# Fitting a minibinder to RNA pyrophosphohydrolase

This site on an alphaproteobacterial RNA pyrophosphohydrolase posed a mixed chemical problem. Hydrophobic side chains lay among charges of both signs and exposed loop backbone, so a binder had to cover greasy surface without stranding polar groups.

Target sequence: MNDRQSETIRAKSIGAKSIRADDLPYRPCVGMMLLNHQGLVWTGKRIDTAALAWQMPQGGIDPGESPEQAALRELKEETGIDDVQILDQLAQPLFYDLPDELLGKAWKGRYRGQRVHWFAMRFLGDDQAIDLGGPHQEFSAWRWQEPAALPDHIVSFKRPMYEQVMAGFAHLLGPSG

Starting 67-residue minibinder: QTAEEYYEFYKKRYGDDEESLKIIKKFALEDAEFLDFLKEILKDDPENFSFSDIVEIVLKRSERLKQ

Backbone model:
């Protein structure tokens, strides 16, 4: 087993313990916090998920795309929205790991978890331009919601990431008109 | 999320395998958060998992929780 060295030396011996997850990359992804002019955040209810979950758009980065390119493409694909201004990007991506039971199984066994690059965007269009009916419909419904309520309406395993996103973009979250 | 909501999700997705659906429903009472995560994985990778794969995964998770 190759030890991958970083600034911190791992104290694992070859042959005594092997952690295959440490050899797998994270799946590169983007997430988009889309704000309207009232300072509300776009969320959608995903098809075939729990009825109480409303989430911000997200998706994978295709080979050869920058994170910004992927964010704009995924937003358009999932919501029909392309009339936006990128306001900010978190300085560091956010990560989560797969549970052990899914390691080697999810995403054809290729990834240890997801690395998510987060963008904040301003919606410049009209609500009538929002169209959930793309060829791979992701959401069944959408709404504008108060930013403070986002962690209360997301599935529990995403709540810590959403709290970090809200904190990282707090400078963009102000009183609504 | 209620155990019935997870039951209905998997029934709609995989059909009426009552034995497997009862396993899912029981597991929802043990670790609903894991089922929430699993739903997100299924959205990202819809063709990778049969229902028997899902049942095997949740049974392994249930066994780990007992240790």
């Amino acid at each position: 087993m190759n030890d991958r060295q970083s600034e911190t030396i791992r104290a694992k011996s070859i042959g005594a313990k092997s952690i295959r997850a440490d050899d797998l990359p994270y799946r590169p992804c983007v997430g988009m916090m889309l704000l309207n002019h009232q300072g509300l955040v776009w969320t959608g209810k995903r098809i075939d998920t729990a009825a109480l979950a409303w989430q911000m758009p997200q998706g994978g980065i295709d080979p050869g795309e920058s994170p910004e390119q992927a964010a704009l493409r995924e937003l358009k694909e999932e919501t029909g929205i392309d009339d936006v201004q990128i306001l900010d990007q978190l300085a560091q991506p956010l990560f989560y790991d797969l549970p052990d039971e899914l390691l080697g199984k999810a995403w054809k066994g290729r990834y240890r978890g997801q690395r998510v690059h987060w963008f904040a965007m301003r919606f410049l269009g009209d609500d009538q331009a929002i169209d959930l009916g793309g060829p791979h419909q992701e959401f069944s419904a959408w709404r504008w919601q108060e930013p403070a309520a986002l962690p209360d309406h997301i599935v529990s395993f995403k709540r810590p990431m959403y709290e970090q996103v809200m904190a990282g973009f707090a400078h963009l979250l102000g009183p609504s008109g | 999320q209620t155990a019935e909501e997870y039951y209905e999700f998997y029934k709609k997705r995989y059909g009426d395998d009552e034995e497997s659906l009862k396993i899912i429903k029981k597991f929802a009472l043990e670790d609903a958060e894991f089922l929430d995560f699993l739903k997100e994985i299924l959205k990202d990778d819809p063709e990778n998992f049969s229902f028997s794969d899902i049942v095997e995964i949740v049974l392994k998770r249930s066994e780990r929780l007992k240790q």

All structures and outcomes were computed predictions, and none was confirmed by experiment. Each trial made substitutions in the reference, the best binder so far, and they were carried forward only if the variant came out ahead.

## Helix 3 and its flanking contacts

Trial 1 changed Gln1 to Met and Asp36 to Gln, and predicted binding was reduced. The N-terminal Gln1 had touched target Ala50, and Asp36 on helix 3 had touched target Phe157. The variant could not be placed reliably, leaving the cause unclear.

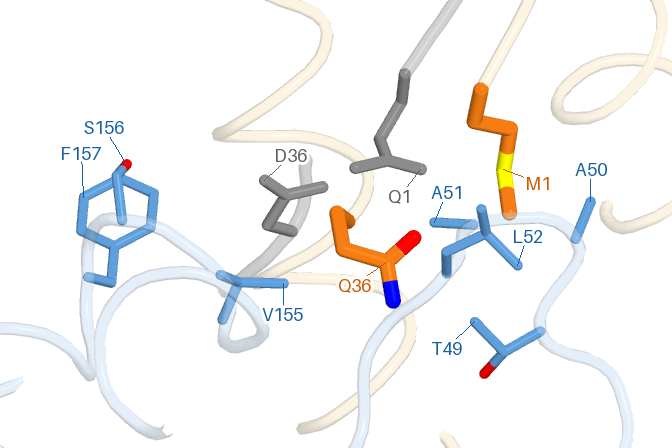
Asp36 to Gln and Gln1 to Met near target Ala50 and Phe157, with old side chains gray, new ones orange and target residues blue. Each close-up shows one of several predicted models, with close polar atoms joined by dashes; the text follows the consensus of the predictions, so the two can differ.

With Phe34 to Ile and Glu40 to Ser in trial 2, the modelled interface deteriorated sharply. Phe34 had rested against target Pro99 and Glu101, while Glu40 had formed salt bridges with target Arg46 and Lys158. No dependable pose emerged, plausibly in part because serine lacks that negative charge.

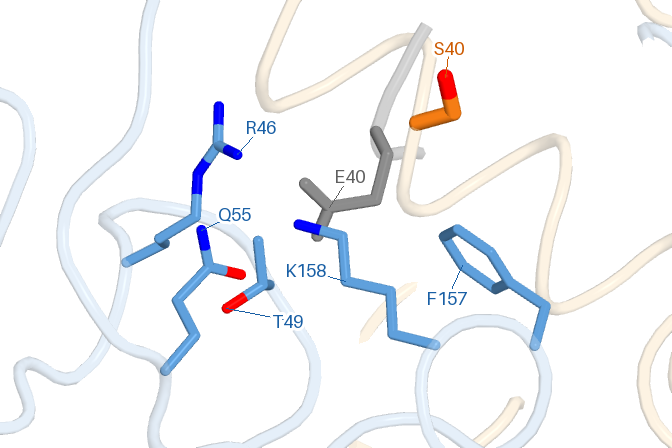
Glu40 to Ser, overlaid on the earlier pose, near target Arg46 and Lys158.

Trial 3, Phe37 to Glu and Arg61 to Ile, came out far behind in the prediction. Phe37 had nestled among target Tyr96, Leu98, Pro99, Leu102 and Phe157, and Arg61 on helix 4 had paired with target Glu101. Docking became uncertain, perhaps through burying a carboxylate or losing the salt bridge.

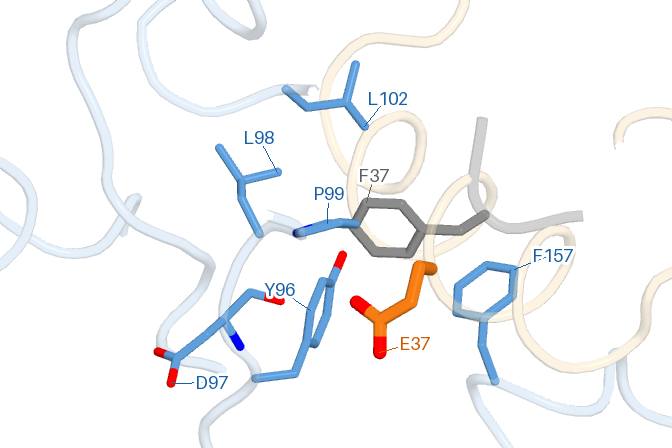
Phe37 to Glu, overlaid on the earlier pose, near target Leu98, Pro99 and Phe157.

Ile41 to Tyr and Asn48 to Gln, in trial 4, were predicted to diminish binding. Ile41 had contacted target Ala106 and Trp107, and the binder's loop residue Asn48 had hydrogen-bonded to the backbone of target Lys105. The larger replacements may have fitted poorly, but their placement was unresolved.

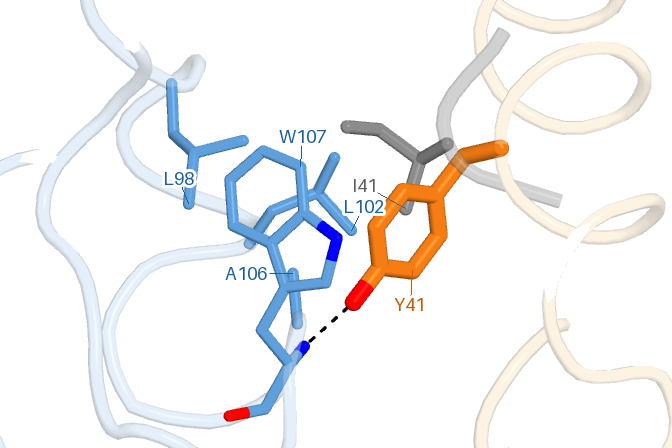
Ile41 to Tyr near target Ala106 and Trp107.

Trial 5 combined Lys12 to Leu, Glu33 to Lys and Asp36 to Arg, and predicted binding fell steeply. Lys12 on helix 1 had no stable partner, whereas both acids had bordered target Phe157. Repulsion from nearby target Lys158 was possible, though there was no trustworthy pose to check.

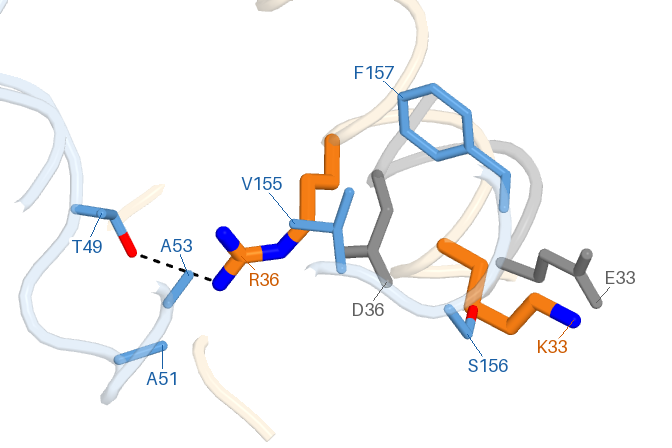
Asp36 to Arg and Glu33 to Lys near target Ser156 and Phe157.

Phe37 to Val with Arg61 to Tyr left trial 6 far behind in the prediction. No convincing complex formed. Valine presumably covered less of the hydrophobic patch, and tyrosine could not replace the charge facing target Glu101.

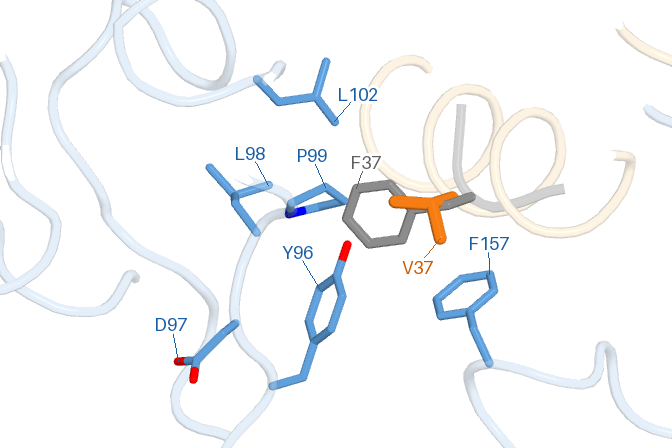
Phe37 to Val near target Leu98, Pro99 and Phe157.

In trial 7, Glu40 to Pro and Arg64 to Trp greatly reduced predicted binding. They removed the charges that had paired Glu40 with target Arg46 and Lys158, and Arg64 on helix 4 with target Asp100 and Glu101. Proline may also have distorted helix 3, but the pose was unreliable.

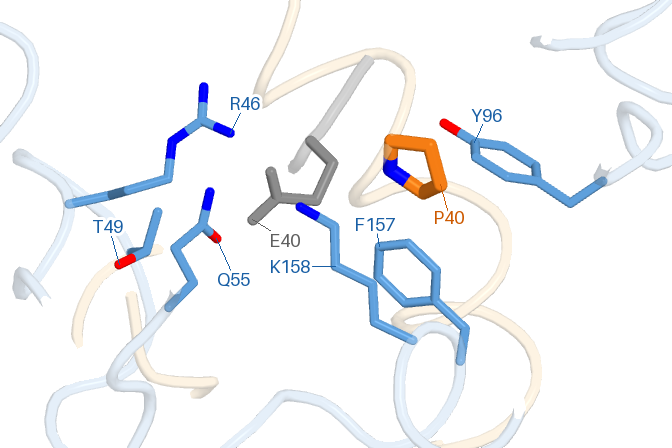
Glu40 to Pro, overlaid on the earlier pose, near target Arg46 and Lys158.

Trial 8 changed Glu33 to Met and Asp45 to Gln, leaving predicted binding essentially unchanged. Met33 still touched target Phe157, and Gln45 in the loop kept the hydrogen bond to the backbone of target Trp107. Neither charge seemed essential, and the reference stayed.

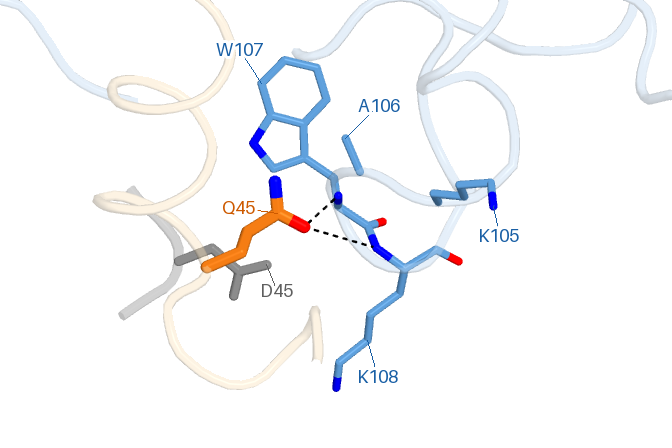
Asp45 to Gln near target Ala106 and Trp107.

With Lys39 to Met, Glu40 to Asp and Ser52 to Glu in trial 9, the modelled interface improved. Met39 settled against target Thr49, which lysine had only grazed. Asp40 kept both salt bridges and added a hydrogen bond to target Tyr96, suggesting that the shorter acid fitted well. Glu52 on helix 4 made no lasting contact. All three were carried forward, their contributions unseparated.

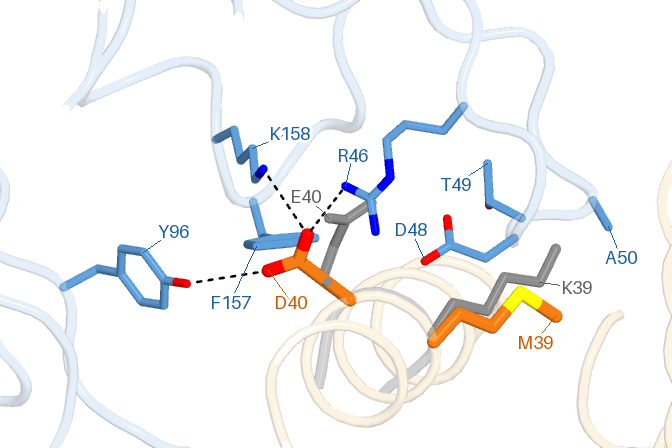
Glu40 to Asp and Lys39 to Met near target Arg46, Thr49, Tyr96 and Lys158.

Trial 10, Asp40 to Trp and Arg64 to Pro, was predicted to diminish binding. Trp40 lay against target Tyr96, Gln114, Phe157 and Lys158 but gave up the salt bridges, while Pro64 let go of target Glu101. Extra bulk apparently did not repay the lost charge pairs.

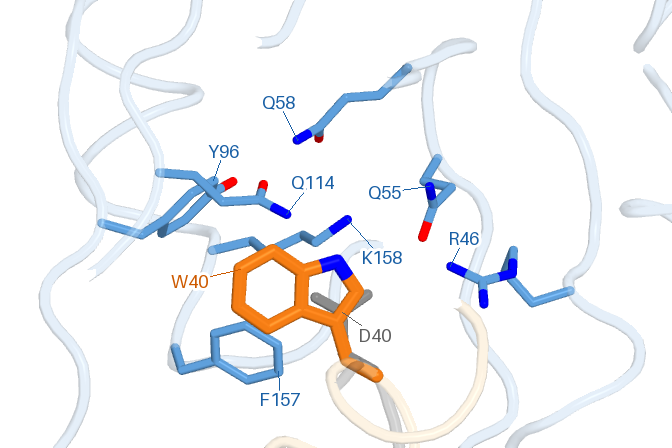
Asp40 to Trp near target Arg46, Tyr96 and Lys158.

Phe37 to Arg and Phe49 to Trp came out ahead in the prediction in trial 11. Arg37 retained only target Pro99 and Phe157, while the binder's loop residue Trp49 kept target Leu102, Lys105 and Ala106. Binder Ile41 gained contacts with target Pro99 and Leu102 and a backbone hydrogen bond to target Trp107, perhaps compensating for the lost ring. Both substitutions entered the reference.

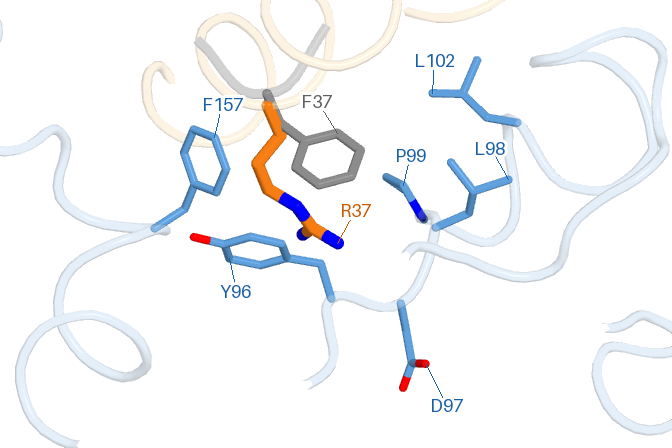
Phe37 to Arg near target Pro99 and Phe157.

## Helix 1 and the binder's loops

Trial 12 made Tyr6 to Phe, Pro46 to Lys and Trp49 to Phe, and the modelled interface deteriorated. Phe6 still touched target Ala50, and Lys46 traded proline's contact with target Lys108 for a hydrogen bond to target His136. Phe49 kept its partners, but Ile41 lost its backbone hydrogen bond, hinting that the larger ring had supported it.

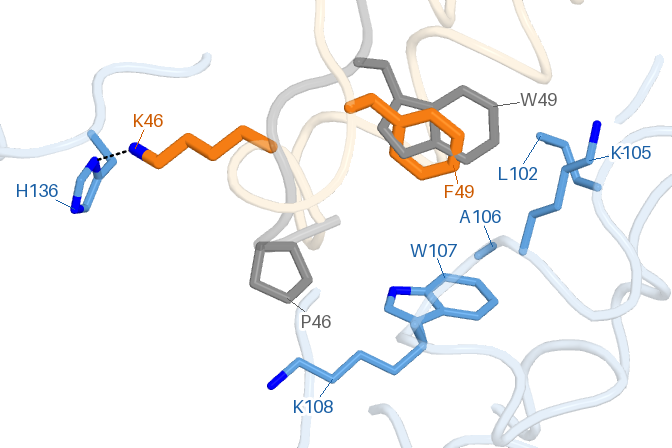
Trp49 to Phe and Pro46 to Lys near target Leu102, Lys108 and His136.

In trial 13, Tyr6 to Phe and Leu21 to Ile sharply reduced predicted binding. Position 21 on helix 2 had no steady target partner before or after. Phe6 lost target Ala50, and binder Phe9 lost target Thr49 and Ala50, so helix 1 may have been displaced.

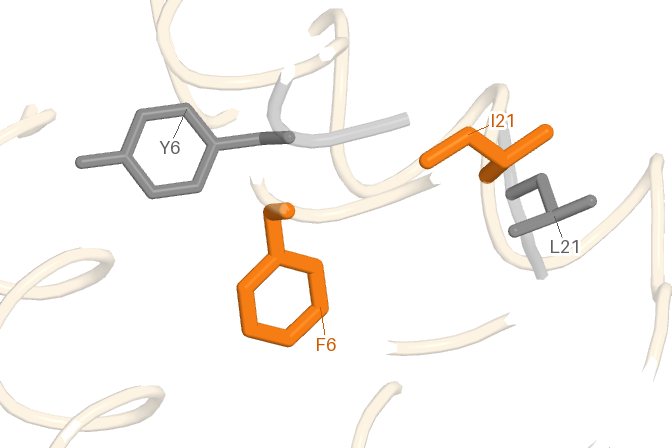
Tyr6 to Phe and Leu21 to Ile, with the old binder overlaid on the new pose.

Trial 14, Ala28 to Ser and Pro46 to Lys, was predicted to boost binding. Neither new loop residue held the target steadily, and the contact with target Lys108 disappeared, so local contacts did not explain the gain. The pose shifted, however: binder Gln1, Tyr6 and Tyr10 gained contacts along target Ala50 to Leu52, while binder Glu33 and Asp36 left target Phe157. Both substitutions were kept.

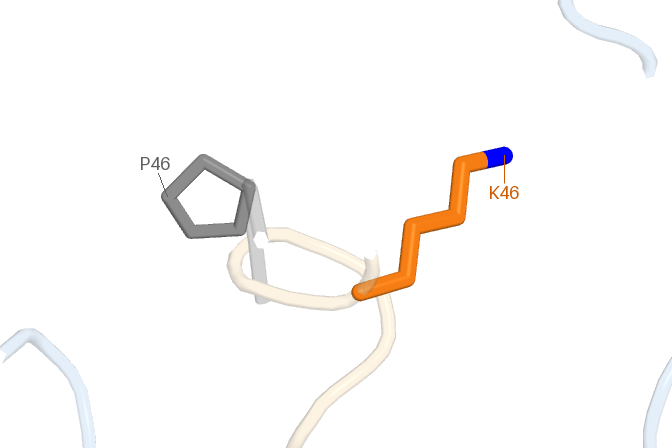
Pro46 to Lys, with the old binder overlaid on the new pose.

## The helical faces along the target's loops

With Phe9 to Gln, Phe34 to Leu and Ile41 to Met in trial 15, the modelled interface deteriorated badly. Gln9 lost target Asp48 and Thr49, Leu34 lost target Glu101, and Met41 exchanged target Leu102 and Trp107 for Leu98. Poorer shape matching at any of these positions could have contributed.

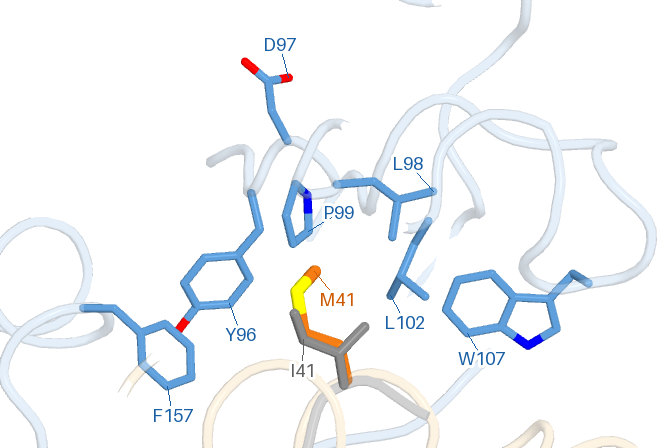
Ile41 to Met near target Leu98, Leu102 and Trp107.

Trial 16, Arg37 to Leu and Arg61 to Tyr, fell far behind in the prediction. Leu37 kept target Pro99 and Phe157, while Tyr61 touched target Glu101 without a salt bridge. That loss, along with lost helix 1 contacts, offered a plausible explanation.

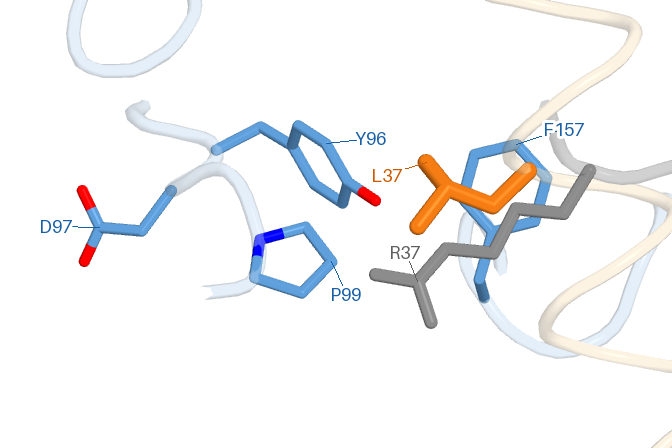
Arg37 to Leu near target Pro99 and Phe157.

Gln1 to His and Arg61 to Lys reduced predicted binding in trial 17. His1 preserved the hydrogen bonds to the backbone of target Ala50 and Leu52 but no longer nestled against the latter. Lys61 touched target Glu101 without forming the salt bridge, suggesting that arginine's reach and geometry mattered beyond its charge.

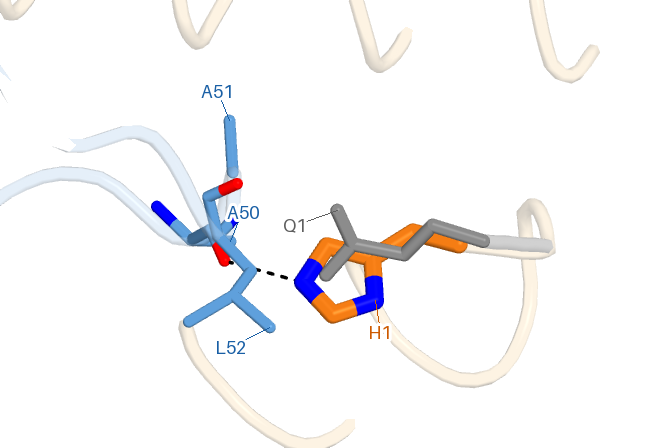
Gln1 to His near target Ala50, Ala51 and Leu52.

Trial 18 changed Tyr6 to Leu, Arg37 to Leu and Ile57 to His, and predicted binding dropped steeply. Leu6 lost target Ala51, Leu37 lost target Pro99, and His57 on helix 4 touched target Leu102 instead of Glu101. Binder Asp40 also lost hydrogen bonds to target Arg46 and Gln55, implying a wider disturbance.

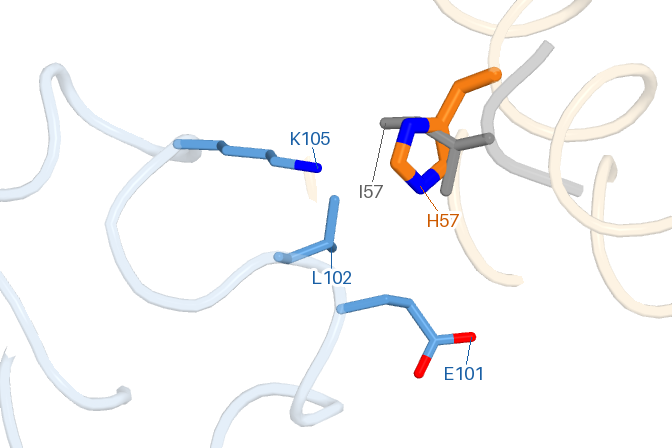
Ile57 to His near target Glu101, Leu102 and Lys105.

## The whole interface

The best design came from trial 14 and stood far ahead of the start in the prediction, with a confidently modelled interface. It carried Ala28 to Ser, Phe37 to Arg, Lys39 to Met, Glu40 to Asp, Pro46 to Lys, Phe49 to Trp and Ser52 to Glu.

Final sequence: QTAEEYYEFYKKRYGDDEESLKIIKKFSLEDAEFLDRLMDILKDDKENWSFEDIVEIVLKRSERLKQ

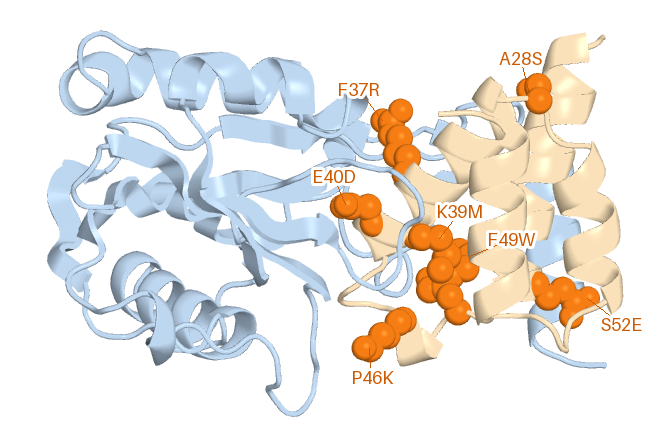
The final complex, with the target pale blue, the binder pale orange and side chains differing from the start as orange spheres.

Because substitutions always came in groups, the preferences at single positions remained inferences. The predictions favored a hydrophobic center, with binder Phe34, Leu38, Ile41, Leu42 and Trp49 covering the patch around target Pro99, Leu102 and Trp107. Position 37 did not need a ring, since arginine served there alongside Trp49.

Around that center they favored complementary charges: an acid at binder position 40 for target Arg46 and Lys158, and arginines at 61 and 64 for target Glu101. In the final model, binder Lys43 also paired with target Glu78 and Glu138, and binder Asp44 with target Arg27. The target's loop from Asp48 to Leu52 was met by the binder's aromatic Tyr6, Phe9 and Tyr10, with Gln1 and Asp36 hydrogen-bonding to its backbone.

The predictions disfavored variants that removed the charges at binder positions 40, 61 or 64, replaced Tyr6, Phe34, Asp36 or Ile41, or put glutamate, valine or leucine at 37.